# Tuning a nanobody against Csx3

The target is the CRISPR-associated protein Csx3 from the TACK group.

Target sequence: MGWNVKFQRFFFPQYTVIYFELGGTITPHILQLVKPPKADGKRGVIISGRGPIWLHSFLAHHYHYCKWVAHHDPRLGAVVVQSHSPDREVGEIIPFDLPKELLED

Starting nanobody, numbered sequentially along the chain: EVQLVESGGGLVQPGGSLRLSCAASGGTLEDDLMGWFRQAPGKEREFVAAIDVDDGKTAYADSVKGRFTISADNSKNTAYLQMNSLKPEDTAVYYCAKDSGNLDSDWGQGTLVTVSS

The predicted pose of the binder on its target:
């Protein structure tokens, strides 16, 4: 059982990408310590990373202030799960892939 | 490579107190989490407490909340676990852990805490 969540933040003209990695199975207690990077409330946010359902739910709730919130599905793209904007609908799939060249080793 | 050395374990009566120390060498604590896990005989290692060294935020397992306090001293590269109101159920080997910058944790060798009459 571990505890480490590493975030990377990328700003694109249309949205912010919040990418995370886990070092292994993590304790839910880490939610009390995790500091997701700030996103831009005037844009949507795409959350990308492999992790437990409760971490994804926590992050989506954390970013509710953004124009819309999407989860990156590697097969589909970014799936919008929340929107405060007429520009994006819940269930919409935004074509998206995170270039591996941007990720830190 | 960061090396972690725990100290302060021992035998204590129920209701007593102990303070564990975890000294880090070969690196700094900045931007990292320091924490304690424990493993009782025949059980899986479980989370006890963690501190974000930069801002002082903490998290505790429910079983120790209100009794244990984690702290860190950056000037000494050391984390501490103050354990009060100890119970027999707290008997375990206590491991210090540090989140390294590469998604792996560094672990100490452990210090034994025995709470017994």
């Amino acid at each position: 059982m571990g505890w480490n969540v590493k975030f990377q933040r990328f700003f694109f003209p249309q949205y912010t990408v919040i990418y995370f990695e886990l070092g292994g199975t993590i304790t839910p207690h880490i939610l009390q310590l995790v500091k997701p990077p700030k996103a831009d409330g005037k844009r949507g946010v795409i959350i990308s990373g492999r992790g437990p359902i409760w971490l994804h739910s926590f992050l989506a709730h954390h970013y509710h202030y953004c124009k819309w919130v999407a989860h990156h599905d590697p097969r589909l793209g970014a799936v919008v799960v929340q929107s405060h904007s007429p520009d994006r609908e819940v269930g919409e799939i935004i074509p998206f892939d995170l270039p591996k060249e941007l990720l830190e080793d | 490579e960061v090396q972690l050395v725990e100290s302060g374990g021992g035998l204590v009566q129920p209701g007593g107190s102990l303070r564990l120390s975890c000294a880090a060498s070969g690196g700094t604590l900045e931007d990292d989490l320091m924490g304690w896990f424990r493993q009782a005989p025949g059980k899986e290692r479980e989370f006890v407490a963690a501190i974000d060294v930069d801002d002082g935020k903490t998290a505790y397992a429910d079983s120790v909340k209100g009794r244990f306090t984690i702290s860190a001293d950056n000037s000494k590269n050391t984390a501490y676990l103050q354990m009060n109101s100890l119970k027999p159920e707290d008997t375990a080997v206590y491991y210090c852990a540090k989140d390294s910058g590469n998604l792996d944790s560094d672990w100490g060798q452990g210090t034994l805490v025995t709470v017994s009459s």

Structures and outcomes here are computed rather than measured, with each mutation's effect inferred from how a structure prediction model rates the interface.

## Around the target's Trp3

Step 1, T58G/A97G, ranks lower than the starting design. The binder's Ala97 in CDR3 rests against target Trp3, which glycine hardly reaches, while Thr58 in CDR2 has only glancing contacts to lose. Two hydrogen bonds also disappear, from binder Asp99 to target Asn4 and from binder Ser105 to Trp3, and new packing against the target's Ile30 and Leu33 does not compensate. The two glycines may loosen the backbone as well as remove a methyl group beside the indole ring.

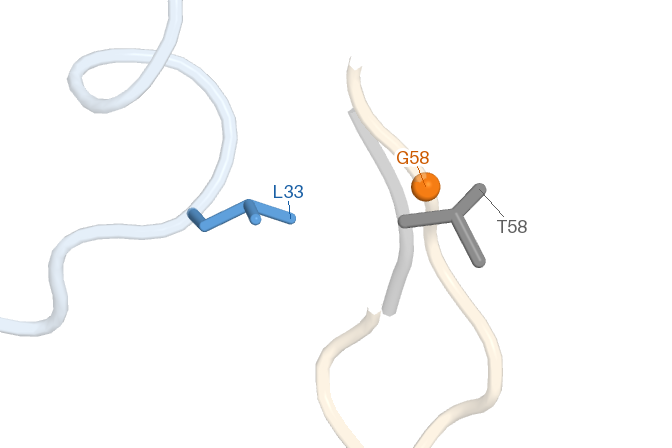
T58G near target Leu33, with the old side chain in gray, the new residue in orange and the target in blue. These views use one predicted model apiece and draw its polar contacts as dashes; the discussion ignores those that don't recur across predictions.

Step 2, L33G/K98Y, comes out far behind in the prediction. The binder's Leu33 in CDR1 lies against Trp3 and the target's own Leu33, whereas binder Lys98 only grazes Trp3. The variant cannot be placed reliably on the target. Stripping a hydrophobic side chain from this patch is a plausible cause, though the tyrosine may contribute.

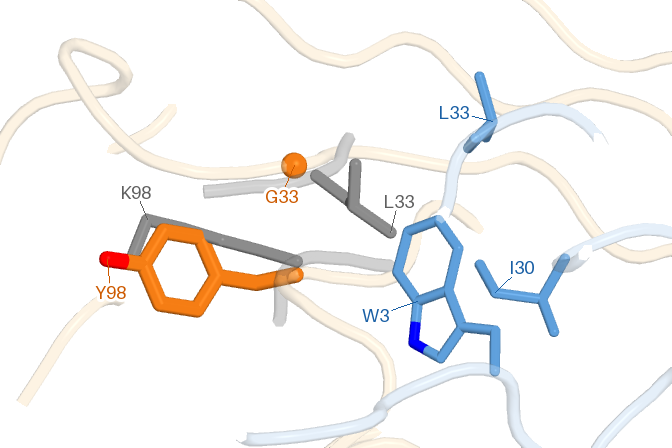
L33G/K98Y laid onto the earlier pose, beside target Trp3, Ile30 and Leu33.

In step 3, D52Y/K98R is predicted to diminish binding sharply. Binder Asp52 forms a salt bridge with target Lys35, and tyrosine replaces that charge with a bulky ring. Lysine to arginine looks milder, but with no trustworthy bound structure and both mutations made together, neither can be singled out.

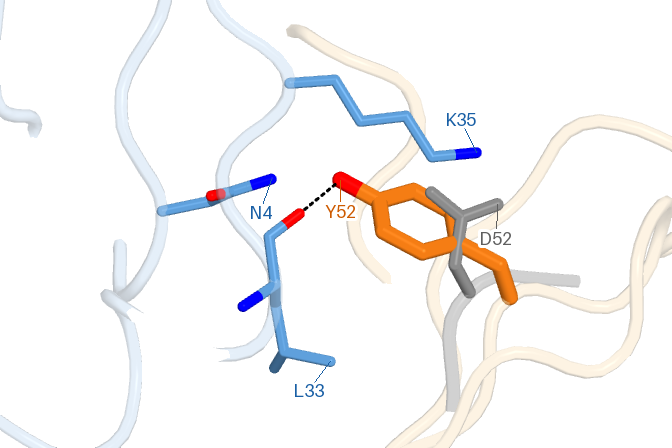
D52Y with target Asn4, Leu33 and Lys35.

L33I/G35Y, step 4, ranks much lower. Binder Gly35 sits at the edge of contact with target Trp3, so a tyrosine there could occupy room the indole needs. Isoleucine keeps binder position 33 hydrophobic but branches closer to the backbone. The docking becomes uncertain, so crowding remains an inference.

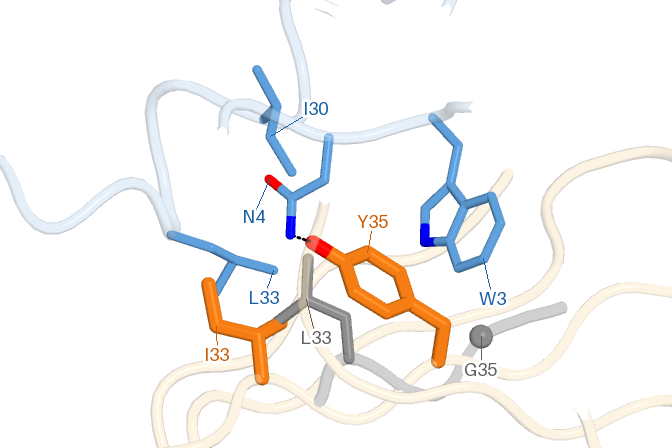
L33I/G35Y with target Trp3, Asn4, Ile30 and Leu33.

Step 5 tries G35V/D52E and falls far behind in the prediction. Again no dependable binding mode emerges. Even valine may be too large for the space that Gly35 leaves beside target Trp3, and glutamate, although still negative, carries its charge one carbon farther out than the aspartate that pairs with target Lys35.

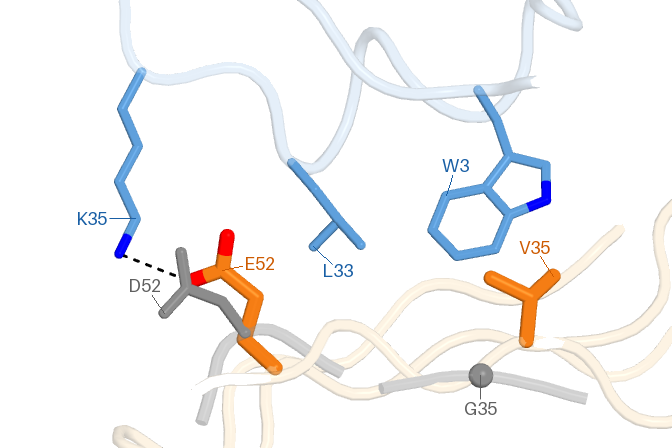
G35V/D52E with target Trp3, Leu33 and Lys35.

## The CDR2 and CDR3 flanks

With A59T/K98F in step 6, the design ranks far lower. Binder Ala59 fits against the target's Gln32 and Leu33, where a branched threonine may lack room, and the variant has no convincing placement. All three replacements of binder Lys98 have now accompanied large losses despite its faint contact with the target. It might support the CDR3 fold, but each partner mutation is also a suspect.

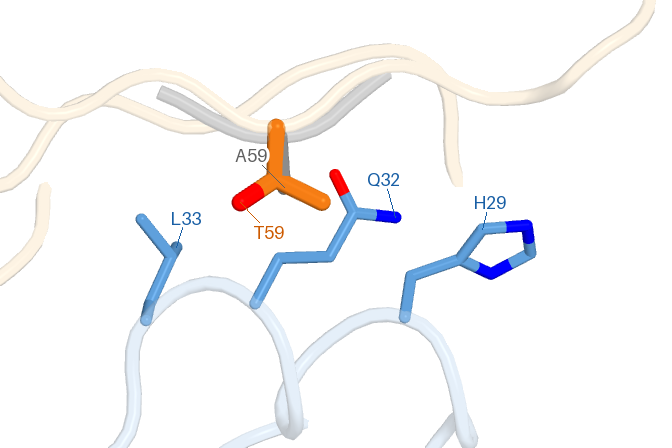
A59T laid onto the earlier pose, beside target His29, Gln32 and Leu33.

Step 7, D52E/L103Y, is predicted to diminish binding greatly. Binder Leu103 nestles against target Glu21 and Gly23, a surface that may not accommodate a longer, flat ring. The new contacts are too uncertain to read, and since D52E also appears in step 5, it could account for much of both losses.

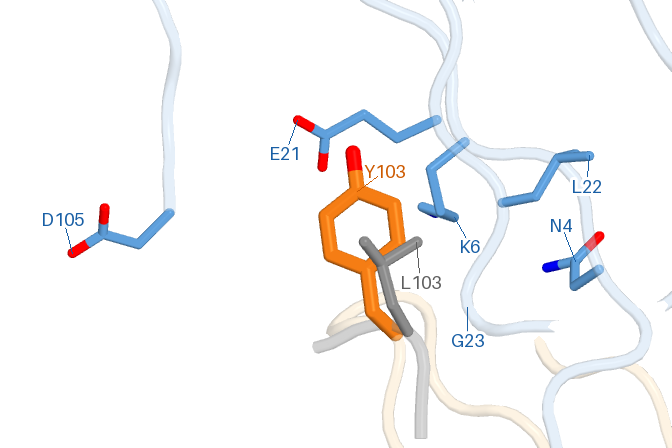
L103Y among target residues including Lys6, Glu21, Leu22 and Gly23.

Step 8 brings D54S/D104T, which comes out ahead in the prediction. Binder Asp54 has no stable contact with the target, but Ser54 hydrogen-bonds to target Lys35. With binder Asp52 and Asp55 already serving that lysine, a neutral hydroxyl may fit better than a third carboxylate. Position 104 makes no lasting contact before or after, yet its share of the gain cannot be separated. Both mutations are kept, and this becomes the working design.

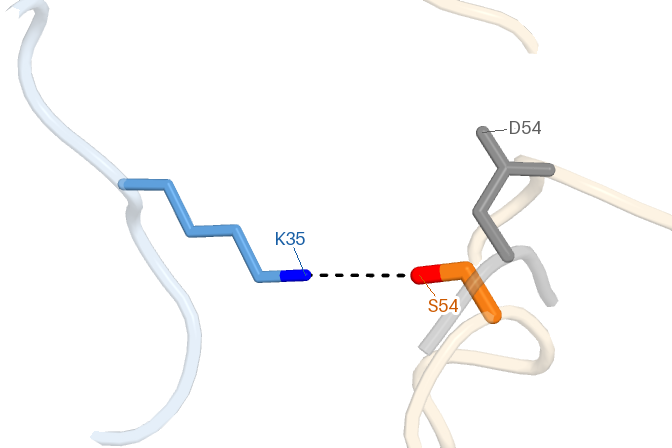
D54S with target Lys35.

D52W/A59I, step 9, ranks far below the working design. It removes the Asp52 salt bridge to target Lys35 and puts large hydrophobic groups at two compact sites, one of them against the target's Gln32 and Leu33. The model cannot settle on a complex, which is consistent with too much bulk on the CDR2 face.

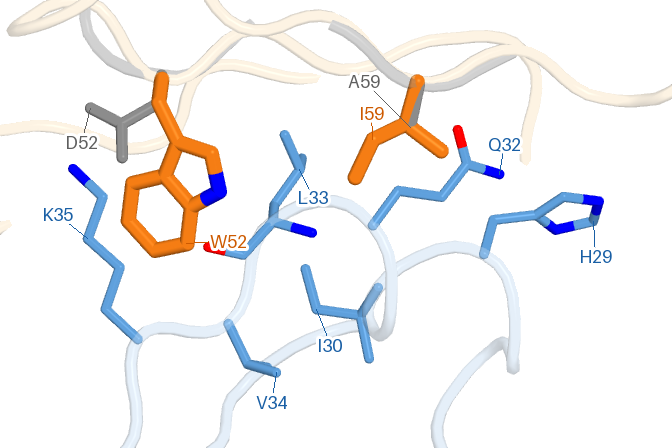
D52W/A59I laid onto the earlier pose, near target residues including His29, Gln32, Leu33 and Lys35.

In step 10, D52A/K57N comes out about level, and the working design stays as it is. Ala52 gives up the salt bridge and only brushes target Leu33 and Lys35. Asn57, like the lysine before it, makes marginal contact, while binder Thr104 gains a backbone hydrogen bond to target Asn4. The Asp52 charge is therefore dispensable in this setting, perhaps because Ser54 and Asp55 remain. If position 52 contributes to the earlier losses, size is a likelier reason than charge.

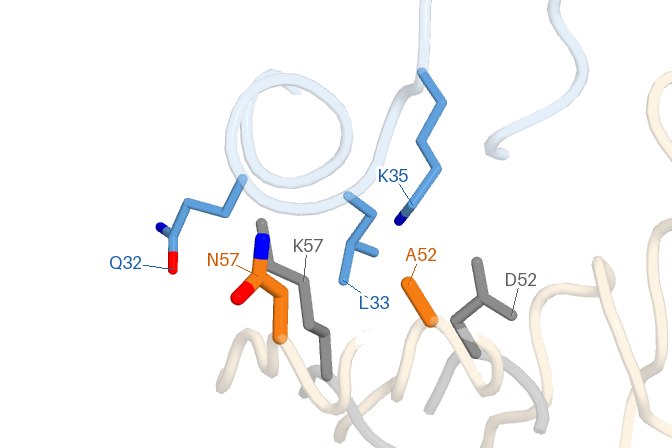
D52A/K57N with target Gln32, Leu33 and Lys35.

Step 11, L33F/T58N, lands well behind in the prediction, a large loss. No reliable arrangement of the two proteins is found. Binder Thr58 barely meets the target, so suspicion falls more naturally on the phenylalanine, whose rigid ring may not fit where leucine lies against target Trp3 and Leu33.

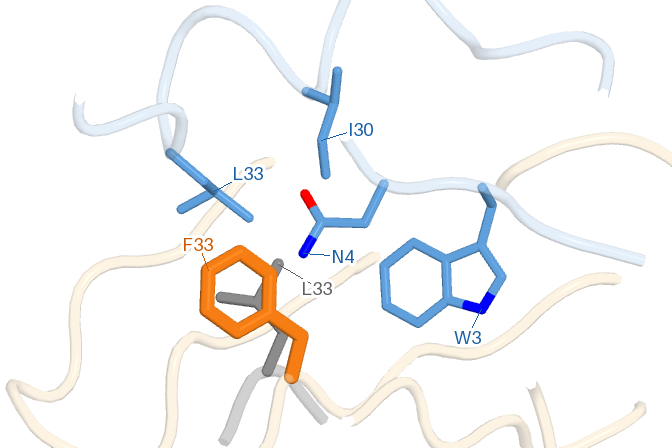
Binder L33F with target Trp3, Asn4, Ile30 and Leu33.

## CDR3 and the target's N-terminal segment

Step 12 introduces L103P/T104S and ranks much lower. In the working design, binder Leu103 spans target Lys6, Glu21, Leu22 and Gly23. Proline only skims Met1, Gly2 and Gly23, and position 104 has no persistent contact as either threonine or serine. Lost leucine packing, perhaps with a distorted loop, is the simplest reading.

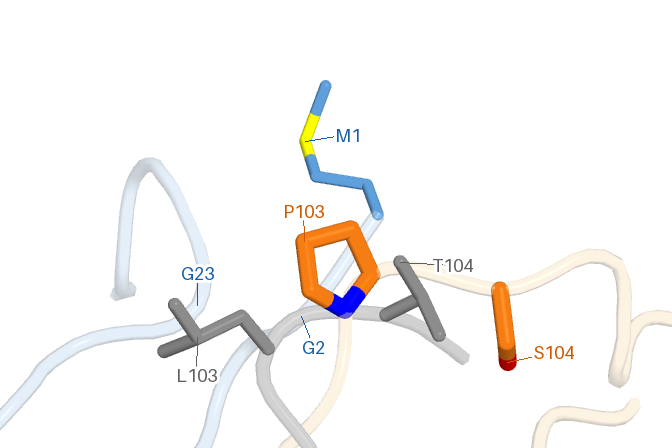
L103P/T104S with the old binder laid onto the new pose, near target Met1, Gly2 and Gly23.

D55A/D99N in step 13 is predicted to diminish binding severely. Alanine cannot keep the Asp55 salt bridge to target Lys35, and asparagine alters the charge and hydrogen bonding of binder Asp99, which lies against target Trp3 and Asn4. The resulting complex is poorly defined, and either acid, or both, could be what is missed.

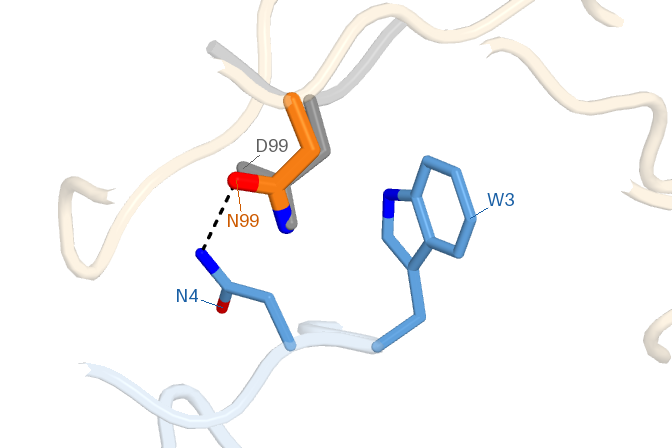
D99N with target Trp3 and Asn4.

Step 14, S100N/N102G, is predicted to boost binding. Neither original residue holds a contact with the target, and Asn100 does not either. Gly102, however, lightly touches target Asn4, Val5, Lys6 and Gly23. Binder Trp107 gains a hydrogen bond to the backbone of target Met1, while binder Leu103 loses its packing against Gly23. Glycine's small size and flexibility may let CDR3 settle more comfortably, although Asn100 could help too. Both join the working design.

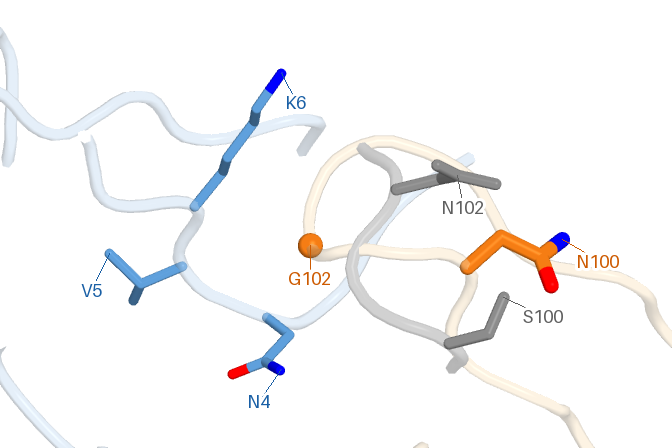
S100N/N102G with target Asn4, Val5 and Lys6.

For step 15, A97S/D99L comes out far behind in the prediction. Both original residues lie against target Trp3, and Asp99 also hydrogen-bonds to target Asn4. A leucine side chain cannot make that bond, and serine puts a hydroxyl where a methyl group meets the indole. Either could explain why the model no longer docks the nanobody with confidence.

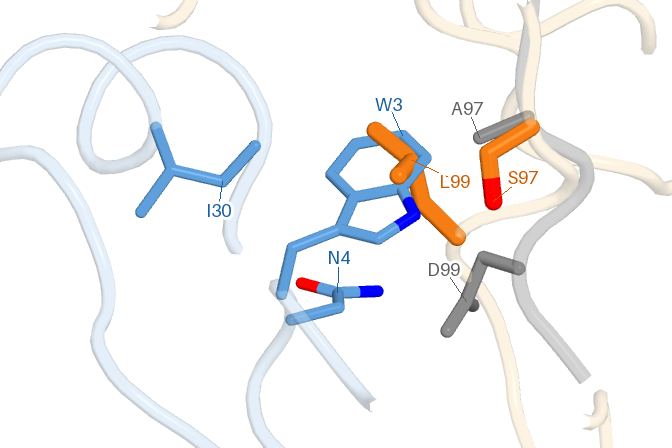
A97S/D99L laid onto the earlier pose, beside target Trp3, Asn4 and Ile30.

## CDR1 and the rim of the interface

Step 16, L29I/D31N, ranks higher and is carried into the working design. Neither CDR1 position makes a consistent contact with the target before or after, so the contacts do not explain the gain. An effect on loop shape or overall charge is possible.

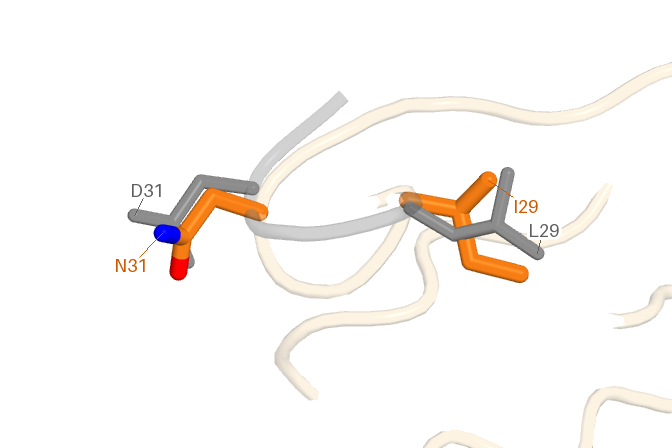
L29I/D31N, with no target residue close enough to draw.

In step 17, L33V/K57R ranks lower. Binder Leu33 now reaches target Trp3, Asn4 and Leu33, and the shorter valine retains only Trp3. Arg57 adds packing against target Leu33 and hydrogen bonding to the backbone of Gln32 and Leu33, but also brings a positive charge close to target Lys35. Repulsion, thinner packing at position 33, or both may outweigh the new bonds.

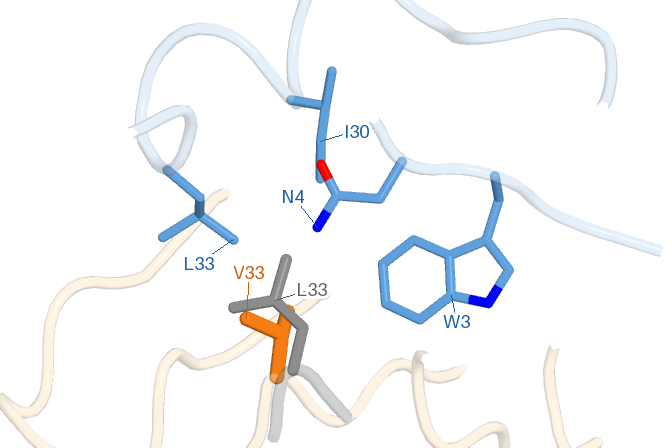
Binder L33V with target Trp3, Asn4, Ile30 and Leu33.

Step 18, G102T/T104D, is predicted to diminish binding. Thr102 keeps light contact with target Asn4 and Lys6 but not Val5 or Gly23, and position 104 shifts its faint contact from target Met1 and Gly2 to Asn4. Binder Leu103 regains its packing against Gly23, while binder Trp107 loses its packing against target Trp3. This resembles a partial reversal of step 14, though the restored negative charge may also matter.

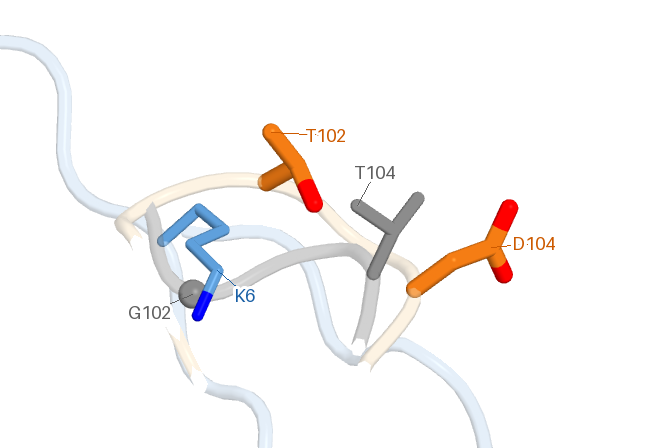
G102T/T104D with the old binder laid onto the new pose, near target Lys6.

## The whole interface

The best design overall is the one from step 16. It carries L29I/D31N/D54S/S100N/N102G/D104T and ranks far higher than the start, with a confidently predicted interface.

Final sequence: EVQLVESGGGLVQPGGSLRLSCAASGGTIENDLMGWFRQAPGKEREFVAAIDVSDGKTAYADSVKGRFTISADNSKNTAYLQMNSLKPEDTAVYYCAKDNGGLTSDWGQGTLVTVSS

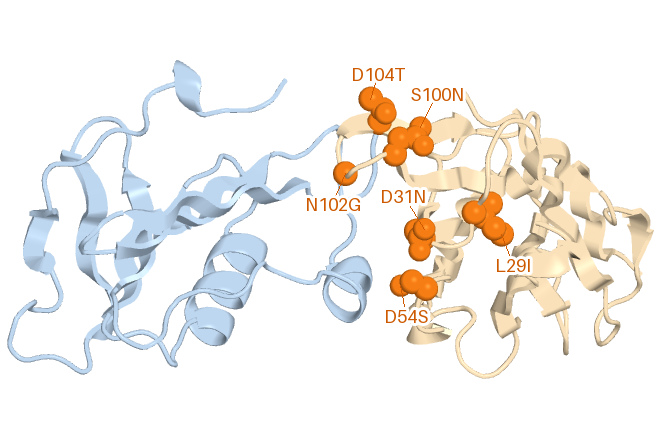
The final complex, with the target in pale blue, the binder in pale orange and side chains that differ from the start as orange spheres.

The predictions favor a close-fitting pocket for the target's Trp3, lined by binder Leu33, Phe37, Ala50, Ala97 and Trp107. Polar contacts complete it, with binder Ser105 bonding to Trp3, Asp99 to target Asn4 and Trp107 to the target's Met1 backbone. Leucine at 33, glycine at 35, alanine at 97, lysine at 98 and aspartate at 99 are favored over every replacement tried, though all were tested in pairs.

On the CDR2 side, the predictions favor short acidic or polar side chains at 52, 54 and 55 around target Lys35, with alanine tolerated at 52 alongside K57N, and a small Ala59 against target Gln32 and Leu33. In CDR3 they favor a flexible Gly102 next to Leu103, which packs against target Lys6 and Glu21.

They disfavor added bulk at binder positions 35, 52 and 59, proline or tyrosine at 103, and possibly positive charge close to target Lys35. Every predicted gain comes from positions that had no stable target contact when mutated, so the favored approach is to preserve the pocket and adjust the loops around it with neutral residues.